# Designing a minibinder against a penicillinase repressor

The target is a penicillinase repressor from Planctomycetia, possibly just one domain of it.

Target sequence: MSQQPELQITDAEWEVMLSVWEAKDQTAGEIIARVEPIRERSHRTVRTLLARLVEKGAVAVRVDGSRHLYSAAISRDECVRLAARSFTEQFFAGNLQSLLMHFVENETLSEKEVKELRQRLDERLTKKSQPKADQRTSRSSSTRRKKS

Starting binder sequence: SIEELQREYMELGERLYEAFSRVVERRGGSPEMERELREFKRFLERLSKRPPSADGLWSLLRAMERLIFKFIDYLQ

Folding the sequences together gives this model.
Amino acid sequence: MSQQPELQITDAEWEVMLSVWEAKDQTAGEIIARVEPIRERSHRTVRTLLARLVEKGAVAVRVDGSRHLYSAAISRDECVRLAARSFTEQFFAGNLQSLLMHFVENETLSEKEVKELRQRLDERLTKKSQPKADQRTSRSSSTRRKKS
Amino acid sequence: SIEELQREYMELGERLYEAFSRVVERRGGSPEMERELREFKRFLERLSKRPPSADGLWSLLRAMERLIFKFIDYLQ
């Protein structure tokens, strides 16, 4: 796969990717050593971020004896290209650009319009996790998985 | 290409800066919003003096997000 159409990387994950791009076939310890002094993130936090990046397809892992070796599965250029596409789709596909232009011209936004823009921004900032494919079709009420 | 994308997003950032600055000038003062605009303009100037790069474009996207968020807060 040369491209991931909906790869959404958080700021914390980007910090880890900066270390992953430094070399191929790094151990988790090598990656942690680069991140920890700069960001004061614990070993556990960085391992969690690494696992998320593997799940998202941004990092590949292979086994070499008793060690796991991590390499970037997406280039830095490809990663930022996808981020730019996501930014444009969220902020400027339709409503946001129109609202900004209307806003500049009239110096007013309704309370509803401000709330709507805020919701779009909050969704982008808090929901950069992977999309759940069949969430709506299941509609199960007997058991519900919740983030705690 | 990253160079083309960075050029496009630099232009977008400049449009946002000019539009938001115009509103802040008309509506009047928030020292915080004025500082955010000033810092964003300095960021664009620094970015324009370097070769295009993925890291530069990432930083630009984050700076624009921050500016938009701060501006929406200023309006409320």

All structures and binding outcomes here are predicted by computer, and none is measured in the laboratory.

## Around binder position 58

What does W58V do in the binder's third helix? Predicted affinity is far lower. The tryptophan rests against the target's I9, W14 and A83, and with valine the binder cannot be placed reliably. A small, branched side chain probably cannot cover this broad nonpolar patch.

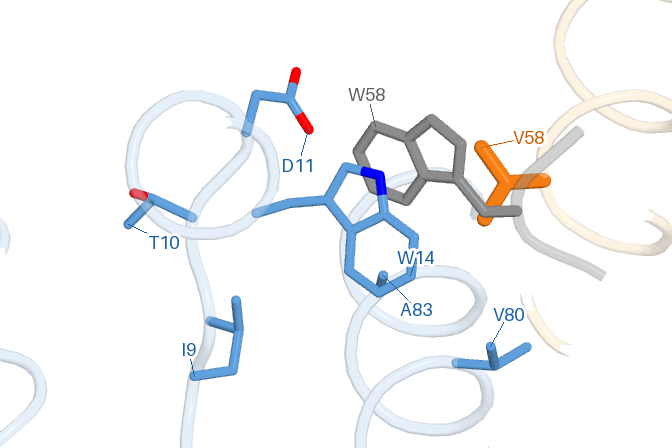
W58V is shown near target I9, W14 and A83, with the old side chain gray, the new one orange and target residues blue. Throughout, dashed lines are the polar contacts of just the one model drawn; a bond that most other predictions lack is treated as absent in the text.

How does W58S fare together with F69L? The pair is expected to hurt badly, leaving the binding arrangement uncertain. Serine offers even less bulk than valine, while leucine replaces a ring that meets target R118, L121 and L125. The change at 58 could be enough to explain the loss.

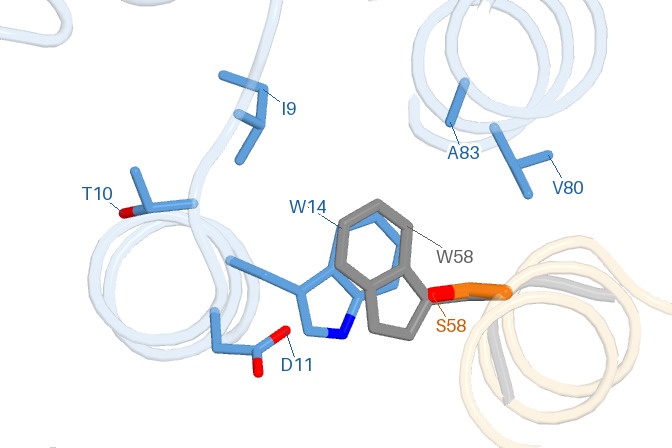
W58S, laid onto the earlier design's pose, is shown near target I9, W14 and A83.

What about W58F with A19G? Predicted affinity is lower, again without a dependable placement. Phenylalanine retains an aromatic ring, which may explain the milder loss. Glycine removes the first-helix methyl group that touches target V104 and may loosen that helix, so either substitution could be responsible.

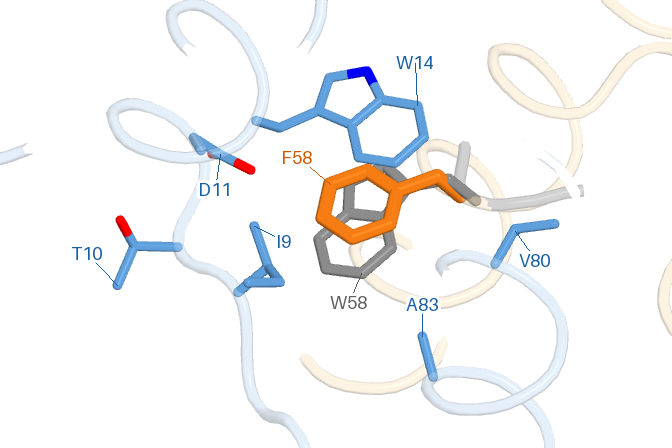
W58F is shown with target I9, W14, V80 and A83.

## The surface facing target residues 76 to 91

What follows from L5F, L61M and E65R? Predicted affinity is about the same, and the parent sequence, the best so far, is retained. In the first helix, F5 keeps target R81 and adds A84. M61 covers target A83, A84 and F87 just as leucine does. Position 65 trades contact with target F91 and a salt bridge to R124 for contacts with F87 and L125. These changes may be individually mild or may offset one another.

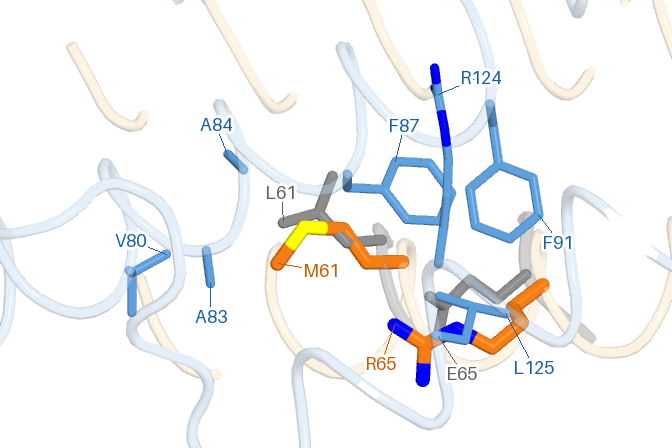
L61M and E65R are shown with target A83, A84, F87, F91, R124 and L125.

How do L16I and L61K compare with the parent sequence? They are expected to hurt severely, and no clear binding arrangement emerges. Binder L16 only grazes target L100, whereas L61 lies against A83, A84 and F87. Lysine is the likelier culprit, since it brings a charge to a nonpolar site that accepts uncharged methionine.

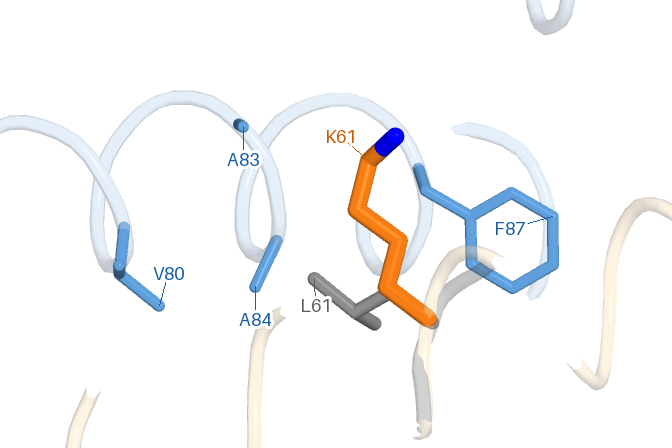
L61K is shown with target V80, A83, A84 and F87.

What does D55E do on its own? Predicted affinity is higher, and this design becomes the parent sequence. Both acids, near the start of the third helix, form a salt bridge with target R76. Elsewhere, binder I68 gains target F87 and binder E65 loses its bridge to R124. The longer side chain may let the helix settle differently, but the contacts give no clear explanation.

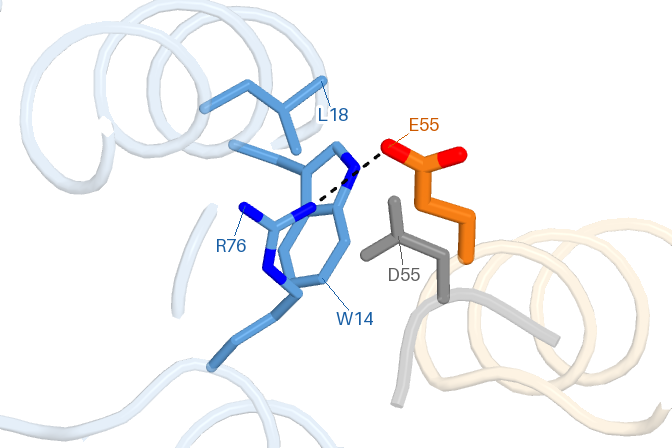
D55E is shown with target W14, L18 and R76.

What happens with Y9Q and I68F? Predicted affinity falls steeply, and the binder's position becomes uncertain. Y9, in the first helix, lies against target A84 and F87 and hydrogen bonds to T88 and the A84 backbone. Binder I68 meets target F87 and F91. Glutamine may be too polar, or phenylalanine too bulky, and this design cannot separate the two.

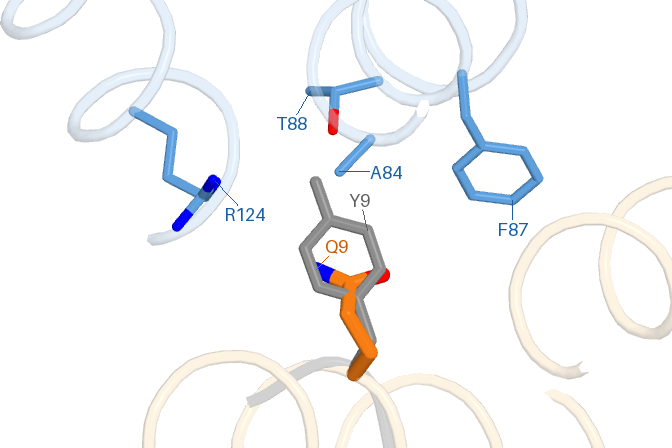
Y9Q, laid onto the earlier design's pose, is shown with target A84, F87 and T88.

## Along the third helix and its neighbors

What is the effect of L12V, R22D and A54T? Together they are expected to hurt, and the binder shifts on the target. V12 still meets target F92, and neither residue at binder position 22 makes a lasting contact. T54 keeps target R76 but exchanges V80 for D77. The contacts single out no cause.

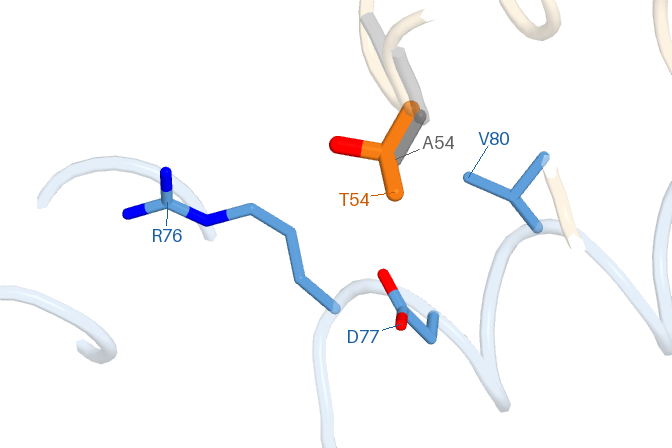
A54T is shown with target R76, D77 and V80, with the old binder laid onto the new pose.

And A54P with F69Y? Predicted affinity is higher, so both are carried forward. P54 touches target R76 and D77, much as threonine does. Position 69, which in the parent sequence rests on target F91, now reaches L121 and L125. Proline often suits a helix's first turn, and tyrosine suits a partly exposed nonpolar surface, so either could contribute.

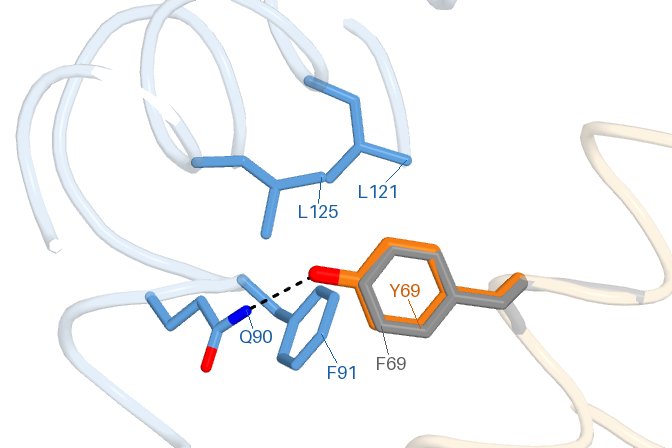
F69Y is shown with target F91, L121 and L125, with the old binder laid onto the new pose.

What do R22K, L61P and I72M do together? The model predicts far lower affinity and cannot settle on a placement. Binder R22 only brushes target E107, while I72 meets L117, R118 and L121. Suspicion falls mainly on P61: unlike P54, it lies well inside the helix, where it would break backbone hydrogen bonding opposite target A83, A84 and F87.

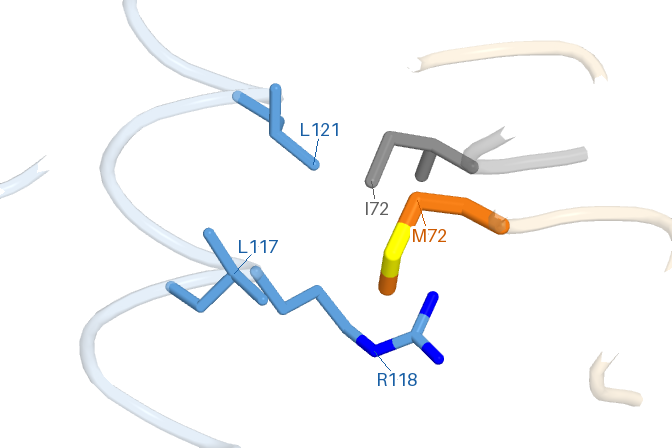
I72M is shown with target L117, R118 and L121.

How does the binder respond to E65V and Q76E? The substitutions are expected to hurt greatly, with no trustworthy complex predicted. Binder E65 lies against target F91, and the terminal Q76 skims target V114 and R118. Valine is shorter than glutamate or the arginine tolerated earlier, and less suited to a helix, but the new terminal charge could also matter.

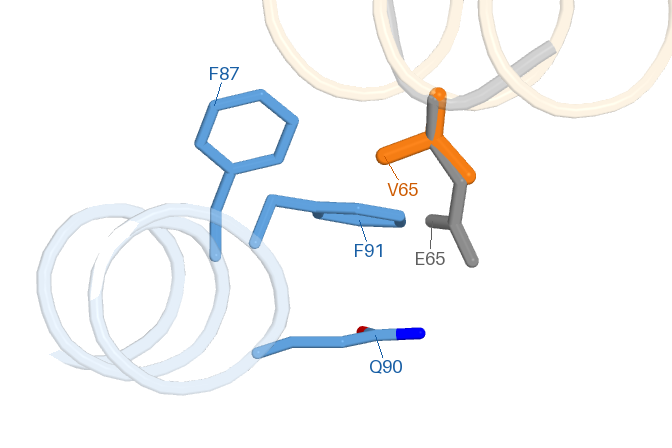
E65V, laid onto the earlier design's pose, is shown with target F87, Q90 and F91.

What comes of R62T and L75W? Predicted affinity is far lower. T62 replaces a salt bridge to target D11 with a hydrogen bond. W75 leaves target F103, keeps V114, and reaches T108 and L109, hydrogen bonding to the L109 backbone. Binder A19 and F20 pick up F103, and W58 gains a hydrogen bond to D11. Losing the charge pair or accommodating the large ring may be costly, but the contacts do not explain so large a drop.

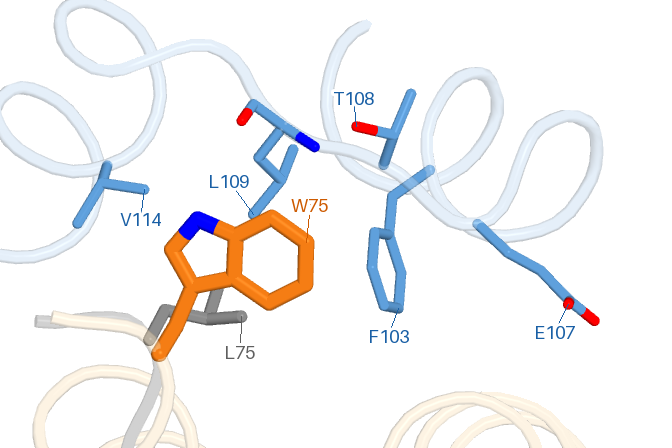
L75W is shown with target F103, T108, L109 and V114.

## The first and third helices together

What results from R15I, E55D and R62K? They are expected to help, and this design becomes the parent sequence. The binder shifts, and I15 lies against target R120, L121 and R124, where R15 has no lasting contact. Binder E11 and E18 gain salt bridges to target R124 and R120, respectively. D55 keeps its bridge to target R76, and K62 touches D11 without the former bridge. Binder A19, R26 and Y69 lose their links to target V104, E107 and L121, respectively.

Replacing a positive charge with a nonpolar group plausibly lets the first helix approach the target's arginines, although no design isolates R15I. The return to D55 suggests that glutamate is not essential there.

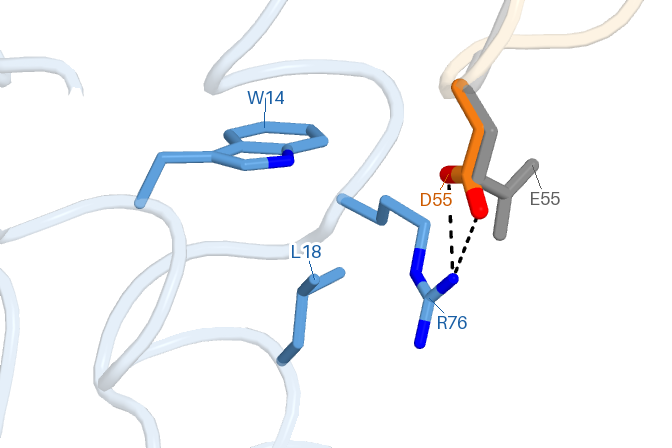
E55D is shown with target W14, L18 and R76, with the old binder laid onto the new pose.

What does Y9I do alone? Predicted affinity hardly changes, and the parent sequence stays. Isoleucine touches target A84 and T88 but gives up F87 and the tyrosine's hydrogen bonds, while binder E65 gains F87. Those bonds appear dispensable when a nonpolar side chain takes the position.

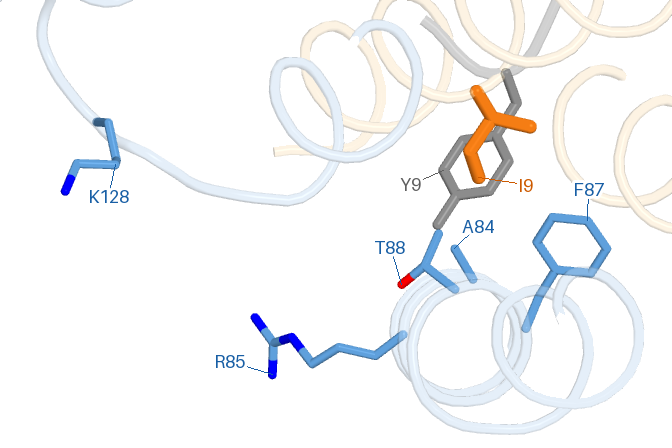
Y9I is shown with target A84, F87 and T88.

How do P54L and L75H fare? Predicted affinity is lower. L54 retains target R76, D77 and V80, and H75 retains F103. The first helix gains contacts with target L96, L117 and K128, but binder I2 loses D77 and R81, and W58 loses T10. Histidine may be too polar beside F103, or proline may start the helix better; the contacts leave this open.

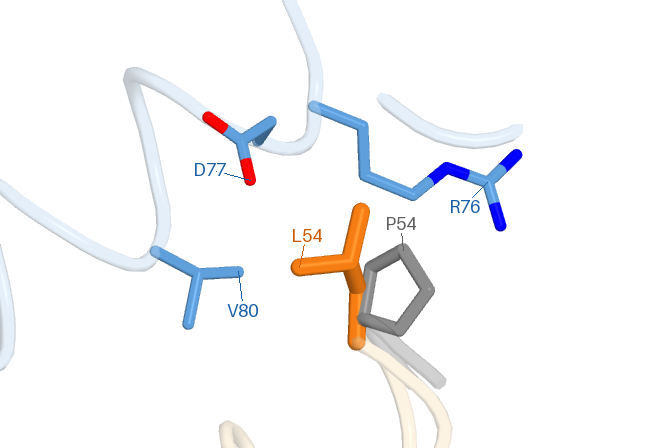
P54L is shown with target R76, D77 and V80.

What about Y9M with A19P? The pair is expected to make little difference and is not kept. M9 holds only target F87, again suggesting that tyrosine's hydrogen bonds are optional. P19 touches target L117 as alanine does, while binder R22 loses L109 and E65 gains F87. Tolerance of proline within this helix is surprising and should not be generalized.

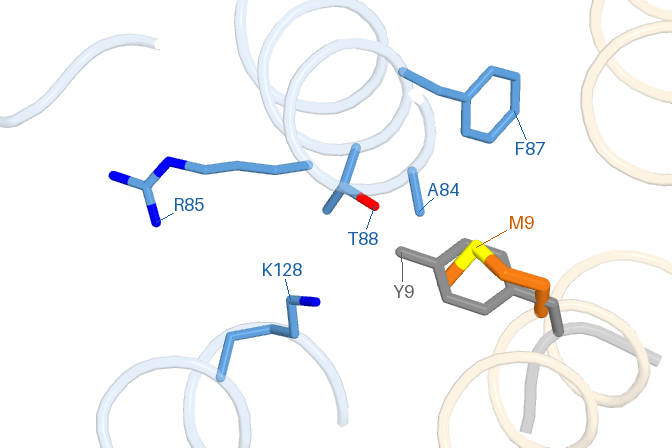
Y9M is shown with target A84, F87 and T88.

What is the effect of R26M alone? It is expected to hurt. At the end of the first helix, R26 forms a salt bridge with target E113 and a hydrogen bond to the T108 backbone. Methionine can make neither and only skims T108 and L109, so the lost polar interactions probably account for the decline.

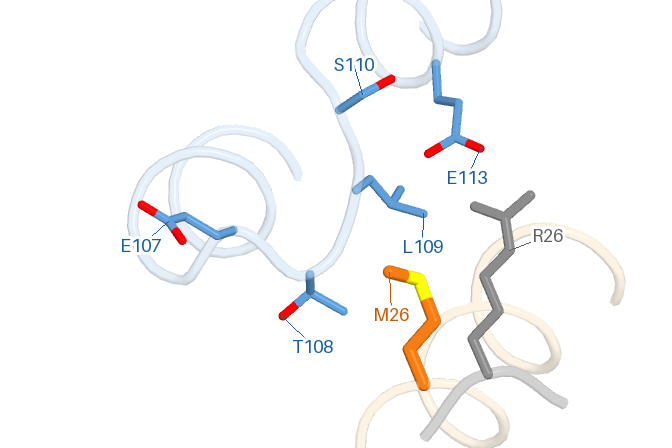
R26M is shown with target T108, L109 and E113.

What do F71L and I72L do? Predicted affinity is higher, and both are kept. In the parent sequence, neither of these third-helix residues contacts the target consistently. Now L71 meets target L99 and F103, and L72 meets S98 and L99. Leucine's shape seems to fit this largely nonpolar stretch, though the credit cannot be divided.

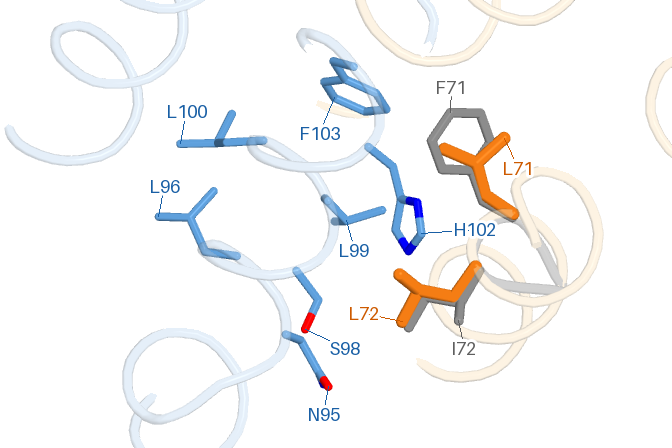
F71L and I72L are shown with target S98, L99 and F103.

## What the target asks of a binder

That last design is the best overall, with a confidently modelled interface and far higher predicted affinity than the start. It carries R15I, A54P, R62K, F69Y, F71L and I72L.

Final binder sequence: SIEELQREYMELGEILYEAFSRVVERRGGSPEMERELREFKRFLERLSKRPPSPDGLWSLLKAMERLIYKLLDYLQ

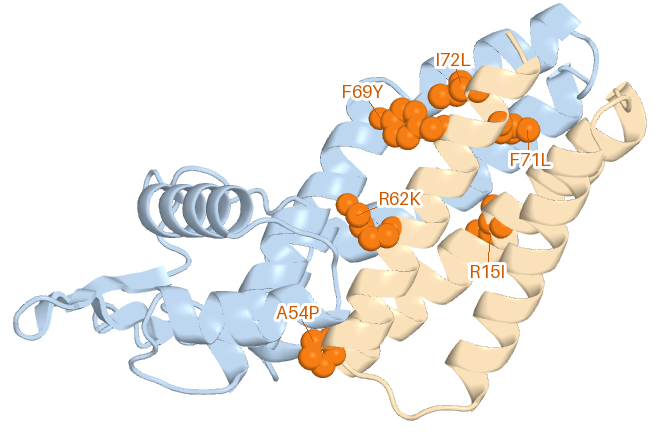
The final complex is shown with the target pale blue, the binder pale orange and side chains that differ from the start as orange spheres.

The predictions favor a nonpolar face along the binder's third helix. Tryptophan at 58 covers target I9, W14 and A83, and leucine or methionine at 61 covers A83, A84 and F87. I68 also meets target F87, while leucines at 71, 72 and 75 cover the stretch around target L99 and F103. On the first helix, position 9 accepts tyrosine, isoleucine or methionine, and isoleucine at 15 suits the surface around target L121.

Around this core, the favored designs pair opposite charges. An acid at binder position 55 faces target R76, and a base at 62 faces target D11, with K62 forming a salt bridge in the final model. Binder E11 and E18 pair with target R124 and R120, and binder R26 with target E113.

The predictions argue most directly against shrinking W58 or replacing R26 with an uncharged side chain. Less certainly, because these come with other substitutions, they disfavor lysine or proline at 61, valine at 65, and tryptophan or histidine at 75.